Substitutions in a minibinder against bacterial MoaC

Target, the bacterial cyclic pyranopterin monophosphate synthase MoaC: MVDVGAKAATRRAAIAEGRVRIQAAKRTGELIPLCHPLPLDLVEVDADLDPALPGVRITATARTEGKTGVEMEALTAVAAACLTVYDMVKSADRAMRIEAIRLLYKSGGRSGEYHAAPAAD

Starting design, a minibinder of 90 residues: DDDDDDTVTIEITITTPDGEKRLRSRAPRNSTSSVRALARELFGVDDEDASFDSPIGLIVALLALIFRAVLKTGALFSPFLKIRIRIRFR

A model of the two together, with the target as the first chain:
């Protein structure tokens, strides 16, 4: 492998998760985070109802090729999706909490891969 | 080819205990009309004016439309509802 003088773009990915825990008696917030336009190859959001939580489990994945990682893009996607779920369900349960937003995984760049430890909750 | 570079692939999968709906569509990167048409075709939902100029904004708009459609059908109470929205730019 000979890649000389290459501060070139690398393939980068990140995955984040968040939870919307449904509870009683709390105020609704607001709203819509703003994001800069991003040169992404892919963005994906999974929203799963989880009766054991109880609530909605959200995961987001972002991928690109570039010099900057996409951890913030994945985290922002999770946060925005959590707010979206909250806004859609708030008439039924104002006590919902958005919680446990964290980075699960990233790859690319000089620091390589990061894998979050299993959650202790 | 420059024109084609402004399209994205949108993949939506909605899973309930009774089955799965999948949709794959190509749309201009910034066209809200394609998102509205998709929501209307799949879920019978009236569109709202959604302005977005970012990948995350598009995800938010699609998620909101899907949840609104689910609420109208009464399927929100399914304990196994799973929604995946994937937008591929290249």
């Amino acid at each position: 492998m000979v890649d000389v003088g290459a501060k070139a773009a690398t393939r980068r990915a990140a995955i984040a998760e968040g939870r919307v825990r449904i509870q009683a008696a709390k105020r609704t917030g607001e709203l819509i985070p703003l994001c800069h336009p991003l040169p992404l190859d892919l963005v994906e959001v999974d929203a799963d109802l989880d009766p054991a939580l109880p609530g909605v489990r959200i995961t987001a994945t972002a991928r690109t090729e570039g010099k900057t990682g996409v951890e913030m893009e994945a985290l922002t996607a999770v946060a925005a999706a959590c707010l979206t779920v909250y806004d859609m369900v708030k008439s039924a349960d104002r006590a919902m909490r958005i919680e446990a937003i964290r980075l699960l995984y990233k790859s690319g760049g000089r620091s390589g891969e990061y894998h979050a430890a299993p959650a202790a909750d | 080819d420059d024109d084609d570079d402004d399209t994205v692939t949108i993949e939506i999968t909605i899973t309930t205990p009774d089955g799965e709906k999948r949709l794959r569509s190509r749309a201009p990167r910034n066209s809200t009309s394609s998102v509205r048409a998709l929501a209307r075709e799949l879920f019978g939902v009236d569109d709202e004016d959604a302005s977005f100029d970012s990948p995350i904004g598009l995800i938010v708009a699609l998620l909101a439309l899907i949840f609104r459609a689910v609420l109208k059908t009464g399927a929100l109470f399914s304990p196994f509802l799973k929604i995946r929205i994937r937008i591929r730019f290249r």

The site on MoaC is a strand and a neighbouring helical surface. The binder's third strand and the loop after it form backbone hydrogen bonds with target Asp41, Val43, Val45, Ala47 and Leu49, while binder arginines meet the acidic side chains along that stretch. The binder's second helix covers a mostly nonpolar surface that includes target Ala77, Ala80, Thr84 and Met88.

All structures and binding changes here are computed, not measured, and reflect how a structure prediction model rates each interface. Each candidate carries substitutions in the binder and is compared with the best design so far, from which it is made. Only a candidate that ranks better is carried forward.

The first candidate is Ala64Val + Arg68Phe + Lys82Arg. On the binder's helix, Ala64 grazes target Thr84 and Met88, and Arg68 grazes that methionine too; on its strand, Lys82 rests against target Asp48. Predicted binding is far weaker. The model cannot place this binder reliably, so there are no new contacts to read, and no single substitution can be blamed.

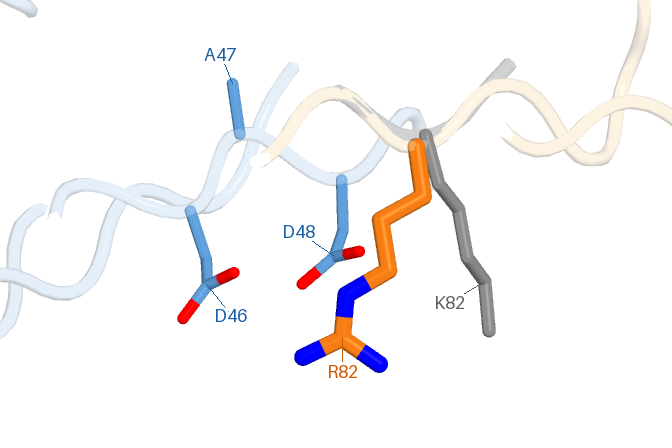
Lys82Arg near target Asp46, Ala47 and Asp48, with the old side chain gray, the new one orange and target residues blue. These views use one predicted model apiece and draw its polar contacts as dashes; a bond that most other predictions lack is treated as absent in the text.

Ile87Asp changes a strand residue that meets target Val43 through both its backbone and its side chain. The candidate scores far below the starting design, again without a trustworthy pose. A likely reason is the cost of taking a charged group out of water to set it beside a valine.

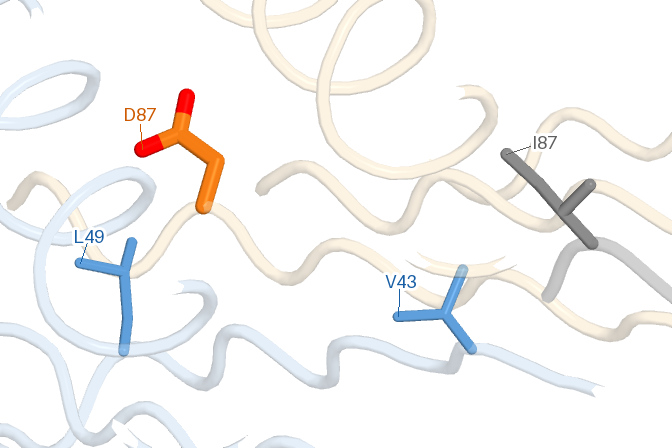
Ile87Asp, laid onto the earlier design's pose, with target Val43 and Leu49.

Next comes Ala64Arg + Pro79Ser + Phe89Tyr. Binder Ala64 lies at the edge of target Thr84 and Met88, while in the binder's loops Pro79 touches target Pro51 and Phe89 covers target Leu40 through Val43. This combination ranks better and becomes the best design so far. Arg64 reaches target Thr84 and Met88 and forms a salt bridge with target Asp87. Ser79 only brushes target Leu49, and Tyr89 keeps target Leu40 and Asp41. The arginine's reach and charge plausibly help, though this candidate cannot separate the three substitutions.

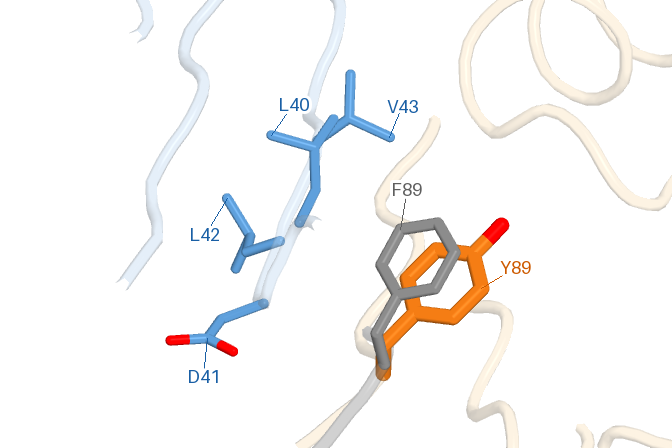
Phe89Tyr beside target Leu40, Asp41, Leu42 and Val43.

Ser54Tyr alters a loop residue with no lasting target contact. It comes out behind in the prediction. The tyrosine does reach target Pro37, so the contacts leave the loss unexplained: touching more of the target is not automatically a gain.

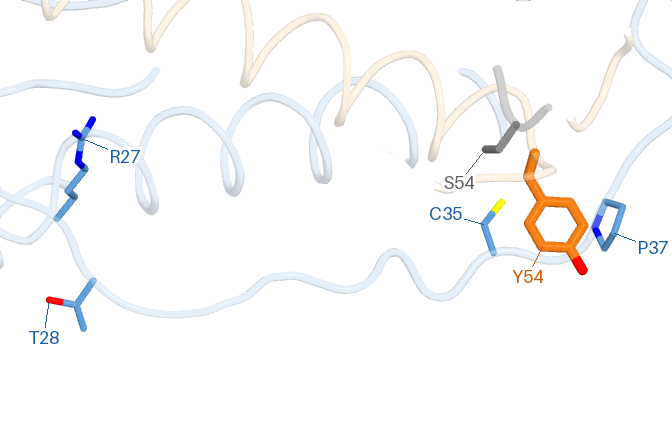
Ser54Tyr with target Arg27, Thr28, Cys35 and Pro37.

In Leu71Val + Phe77Leu, the old helix leucine touches target Met88 and the old loop phenylalanine touches target Val89. Predicted binding is about the same. Val71 now meets target Val89, Leu77 turns to target Ile22, and binder Arg68 settles against target Met88. The residues seem to trade partners at little net cost, and neither substitution is kept.

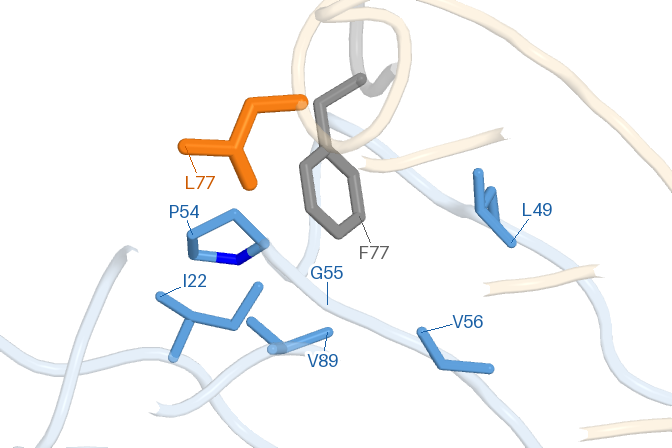
Phe77Leu among target residues including Ile22, Leu49, Val56 and Val89.

Ile87Thr returns to the strand isoleucine that lies against target Val43. The candidate scores above the best design so far and replaces it. Thr87 keeps the strand pairing and adds a hydrogen bond to the backbone of target Val43. Threonine is branched like isoleucine, which suits a strand, and its uncharged hydroxyl probably repays the lost packing with that bond.

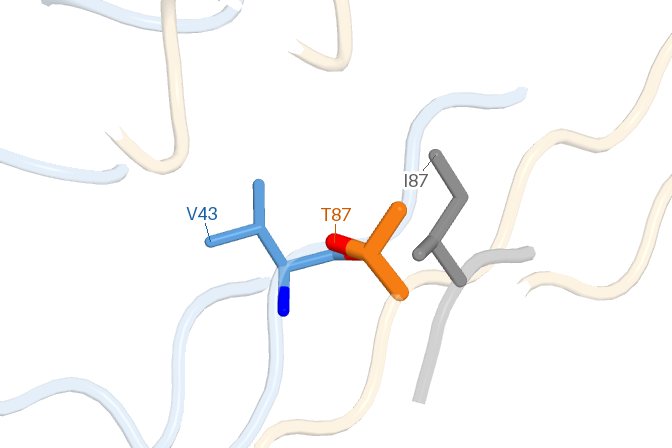
Ile87Thr next to target Val43.

Tyr89Phe restores the starting residue where the tyrosine now leans on target Asp41 and bonds to its backbone. Predicted binding is weaker. Phe89 keeps both interactions and adds target Leu40, so the contacts do not account for the drop. The comparison does isolate the hydroxyl as useful here, perhaps because a more polar ring suits this position near the chain's end.

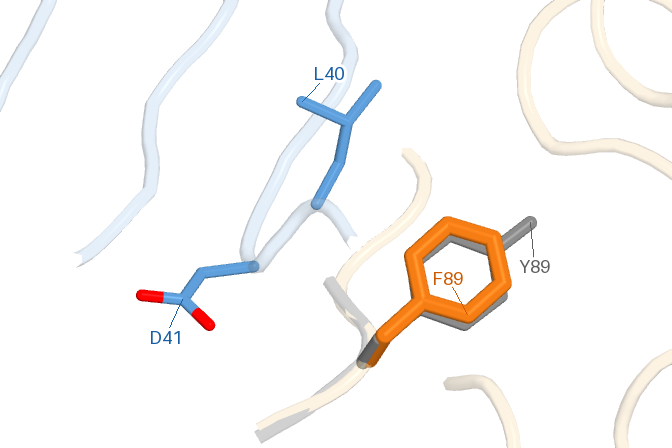
Tyr89Phe with target Leu40 and Asp41.

Phe67Val changes a helix residue that spans target Leu49, Val85 and Met88. The ranking is essentially unchanged, and Phe67 stays. Valine reaches only target Met88, which binder Arg68 now also contacts, possibly offsetting the loss of the ring.

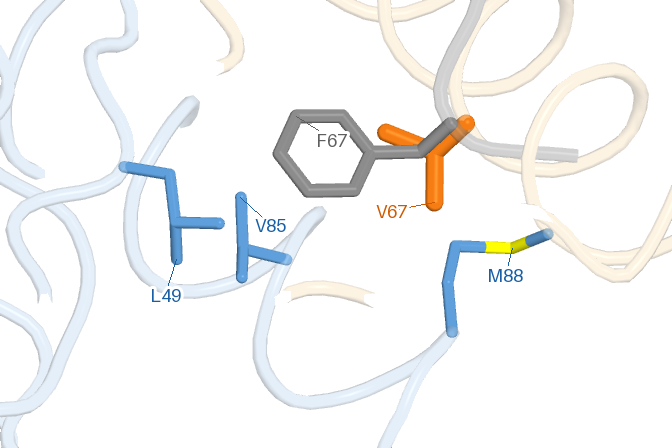
Phe67Val facing target Leu49, Val85 and Met88.

Ile59Trp + Phe80Arg + Thr87Phe involves helix, loop and strand. Ile59 sits on target Val43 and Val45, Phe80 lies against target Asp50 and Pro51, and Thr87 bonds to target Val43. The candidate ranks far worse. Trp59 spreads onto target Ala77, Ala80 and Ala81, while binder Ile56 and Val60 lose their hold on the first two. Arg80 forms a salt bridge with target Asp48, and Phe87 lacks threonine's extra hydrogen bond. Crowding by the tryptophan and the missing bond are both plausible causes.

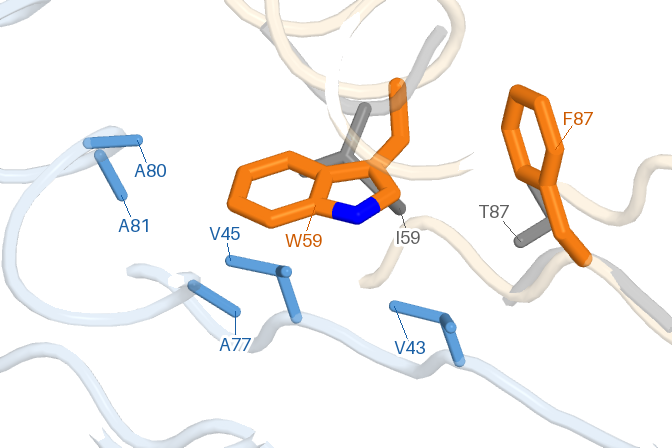
Ile59Trp and Thr87Phe with target Val43, Val45, Ala77, Ala80 and Ala81.

Phe80Tyr + Leu81Trp changes the ring beside target Asp50 and Pro51, and the strand residue paired with target Leu49. Predicted binding is stronger, and both substitutions are carried forward. The new residues keep the same partners, but elsewhere binder Phe67 gains target Val56, binder Leu76 gains target Val89, and binder Ile83 packs against target Ala47. The pair may tighten this whole nonpolar cluster, though their separate shares are unknown.

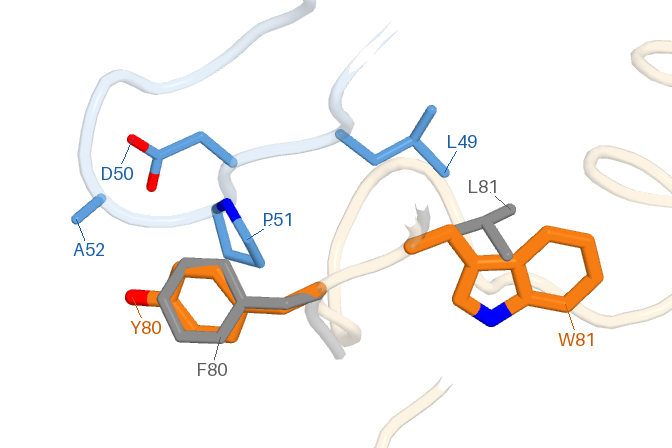
Phe80Tyr and Leu81Trp along target Leu49, Asp50, Pro51 and Ala52.

Ile59Phe acts alone on the helix residue over target Val43 and Val45. It falls far behind in the prediction. The ring keeps both valines and adds target Glu44, but contacts rearrange farther away, where binder Phe67 loses target Leu49 and Val56. Together with the earlier tryptophan candidate, this suggests that an aromatic side chain here is too bulky for the helix to seat well.

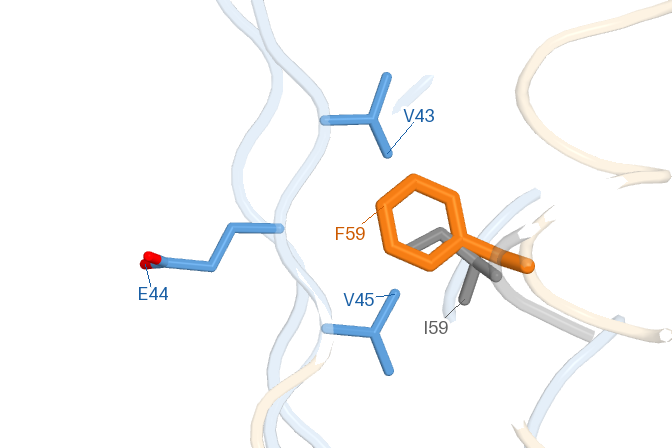
Ile59Phe over target Val43, Glu44 and Val45.

Ser78Val replaces a loop serine that only skims target Pro51. The candidate ranks worse. Valine skims the same proline, so the cause may lie in the shape or solvation of the loop, which the contacts do not reveal.

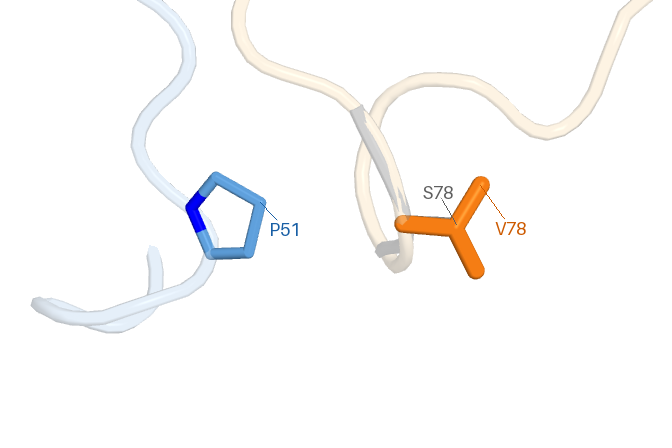
Ser78Val near target Pro51.

In Pro55Met + Phe77Tyr + Arg84Asn, the helix proline lightly touches target Leu40 and Val43, Phe77 now rests on target Ile22, and the strand arginine forms salt bridges with target Glu44 and Asp46. Predicted binding weakens, and the binder shifts on the target. Met55 covers target Leu40 through Val43, Tyr77 keeps its partner, and Asn84 holds the two acids by hydrogen bonds. Lost charge pairing or the shift could each be responsible.

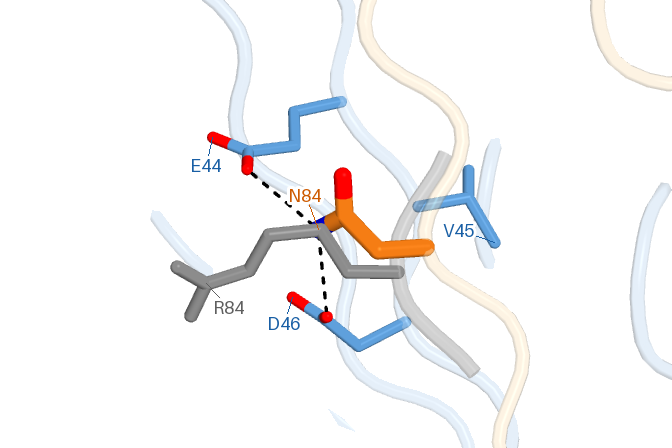
Arg84Asn opposite target Glu44, Val45 and Asp46.

Phe67Val comes up again, now with binder Tyr80 and Trp81 present and the ring touching target Val56 as well as Leu49, Val85 and Met88. This time it scores below the best design so far. Valine again retains only target Met88. The ring apparently matters more in the remodelled cluster, so a substitution that is neutral in one design can be costly in another.

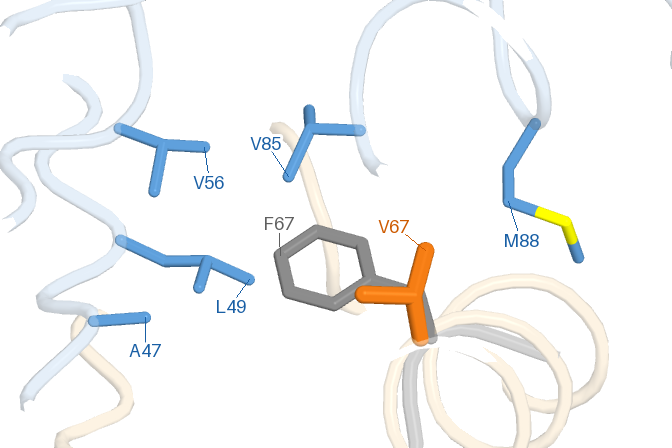
Phe67Val with target Ala47, Leu49, Val56, Val85 and Met88.

Arg86Asn changes a strand residue that lies along target Leu42 and forms a salt bridge with target Glu44. Predicted binding is weaker. Asparagine hydrogen-bonds to the glutamate but no longer reaches the leucine, and binder Arg64 and Phe67 lose contacts too. Arginine's length and positive charge probably both count here.

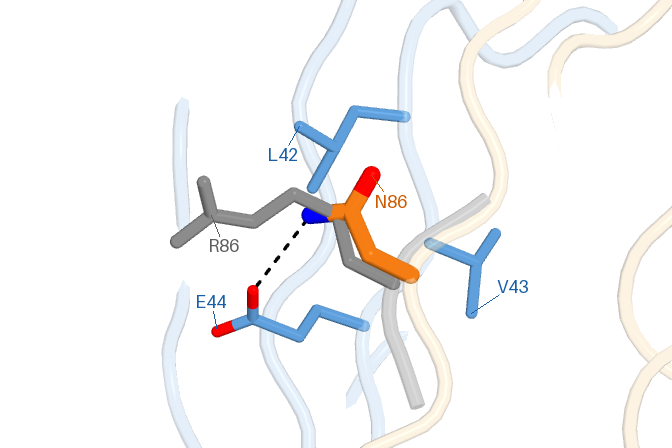
Arg86Asn beside target Leu42, Val43 and Glu44.

Arg68Trp + Arg84Val + Arg86Met replaces the helix arginine at the fringe of target Met88 and the two strand arginines that pair with target Glu44 and Asp46. The candidate scores far below the best design so far. Trp68 settles on the methionine, and Val84 and Met86 still touch their predecessors' partners, but the salt bridges are gone. Covering acids with nonpolar groups is a likely penalty, although the tryptophan may contribute.

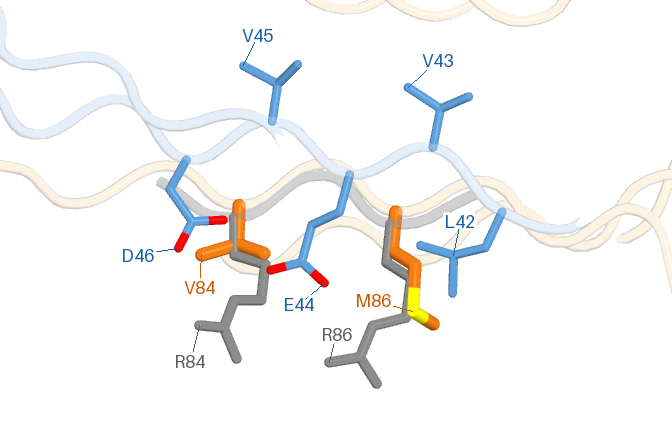
Arg84Val and Arg86Met across from target Leu42 through Asp46.

Phe67Met + Tyr80Lys + Arg88Thr alters the helix ring in the nonpolar cluster, the loop ring on target Asp50 and Pro51, and a strand arginine that hardly reaches target Asp41 and Leu42. It comes out about level and is not kept. Met67 holds target Val85 and Met88, while Lys80 and Thr88 make only glancing contact. Methionine may fill the space better than valine does, but the accompanying substitutions could mask a loss.

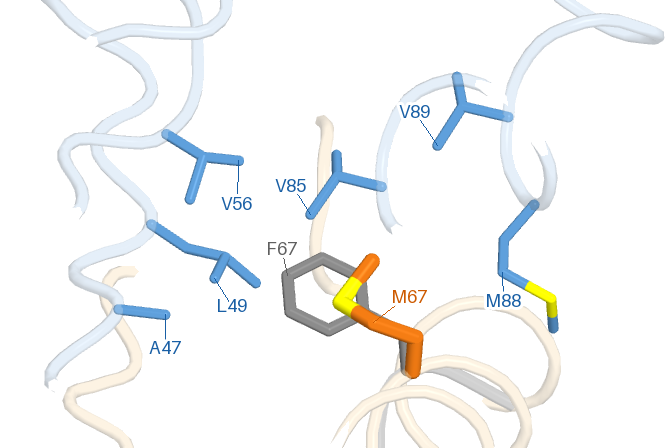
Phe67Met among target residues including Leu49, Val56, Val85 and Met88.

Val60Ser + Thr87Asp changes the helix valine on target Ala80 and Thr84 and the threonine bonded to target Val43. The pair ranks worse. Ser60 scarcely reaches its neighbours, and Asp87 keeps only the backbone pairing. Either loss could matter, and the result agrees with the earlier poor showing of aspartate at this position.

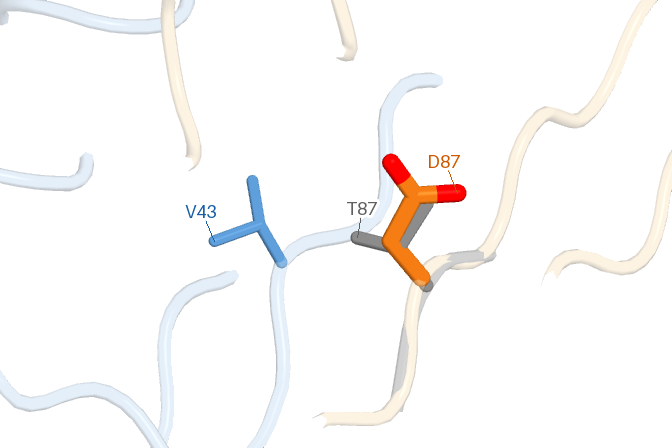
Thr87Asp next to target Val43.

Phe77His replaces the loop ring resting on target Ile22. It comes out behind in the prediction. Histidine makes no persistent target contact, which suggests that a smaller, more polar ring is poorly suited to this nonpolar patch.

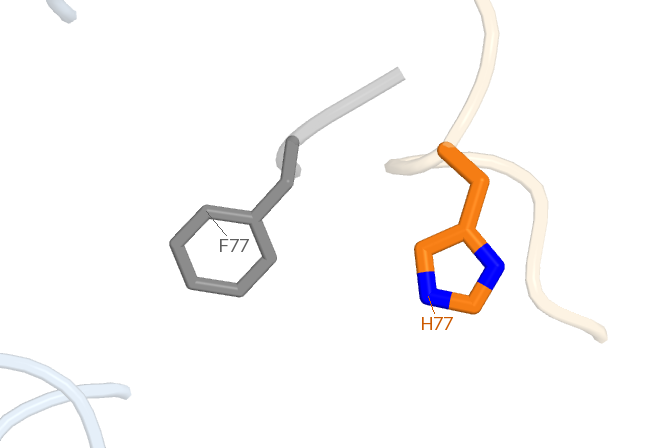
Phe77His, with the old binder laid onto the new pose and no target residue close enough to be drawn.

The best design overall carries Ala64Arg + Pro79Ser + Phe80Tyr + Leu81Trp + Ile87Thr + Phe89Tyr. Its predicted binding is far stronger than that of the starting design, and its interface is modelled with confidence.

Its sequence: DDDDDDTVTIEITITTPDGEKRLRSRAPRNSTSSVRALARELFGVDDEDASFDSPIGLIVALLRLIFRAVLKTGALFSSYWKIRIRTRYR

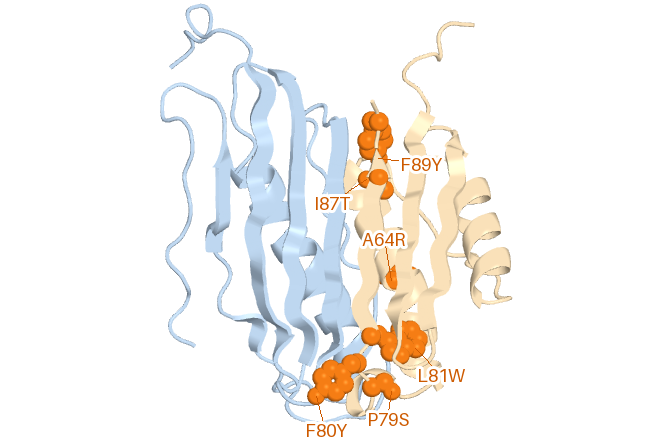
The whole final complex, with the target pale blue, the binder pale orange and side chains that differ from the start as orange spheres.

Against MoaC, the predictions favor a binder whose residues 81, 83, 85, 87 and 89 pair with the target backbone from Leu49 back to Asp41. Along this stretch they favor arginines at binder positions 84 and 86 facing target Glu44 and Asp46, threonine at 87 bonding to the backbone of target Val43, and tyrosine over phenylalanine at 89. Binder Tyr80 and Trp81 are favored as a pair beside target Leu49 to Pro51.

On the binder's helix, the favored design has compact nonpolar residues at 59 and 60, and a large nonpolar one at 67 facing target Val85 and Met88. Its Arg64 is supported only as part of a combination, and its loop position 77 appears to need a nonpolar side chain. The predictions argue against aromatic bulk at binder position 59, aspartate at 87, tyrosine at 54, histidine at 77, valine at 78, and removing the positive charges that face the target's acidic strand.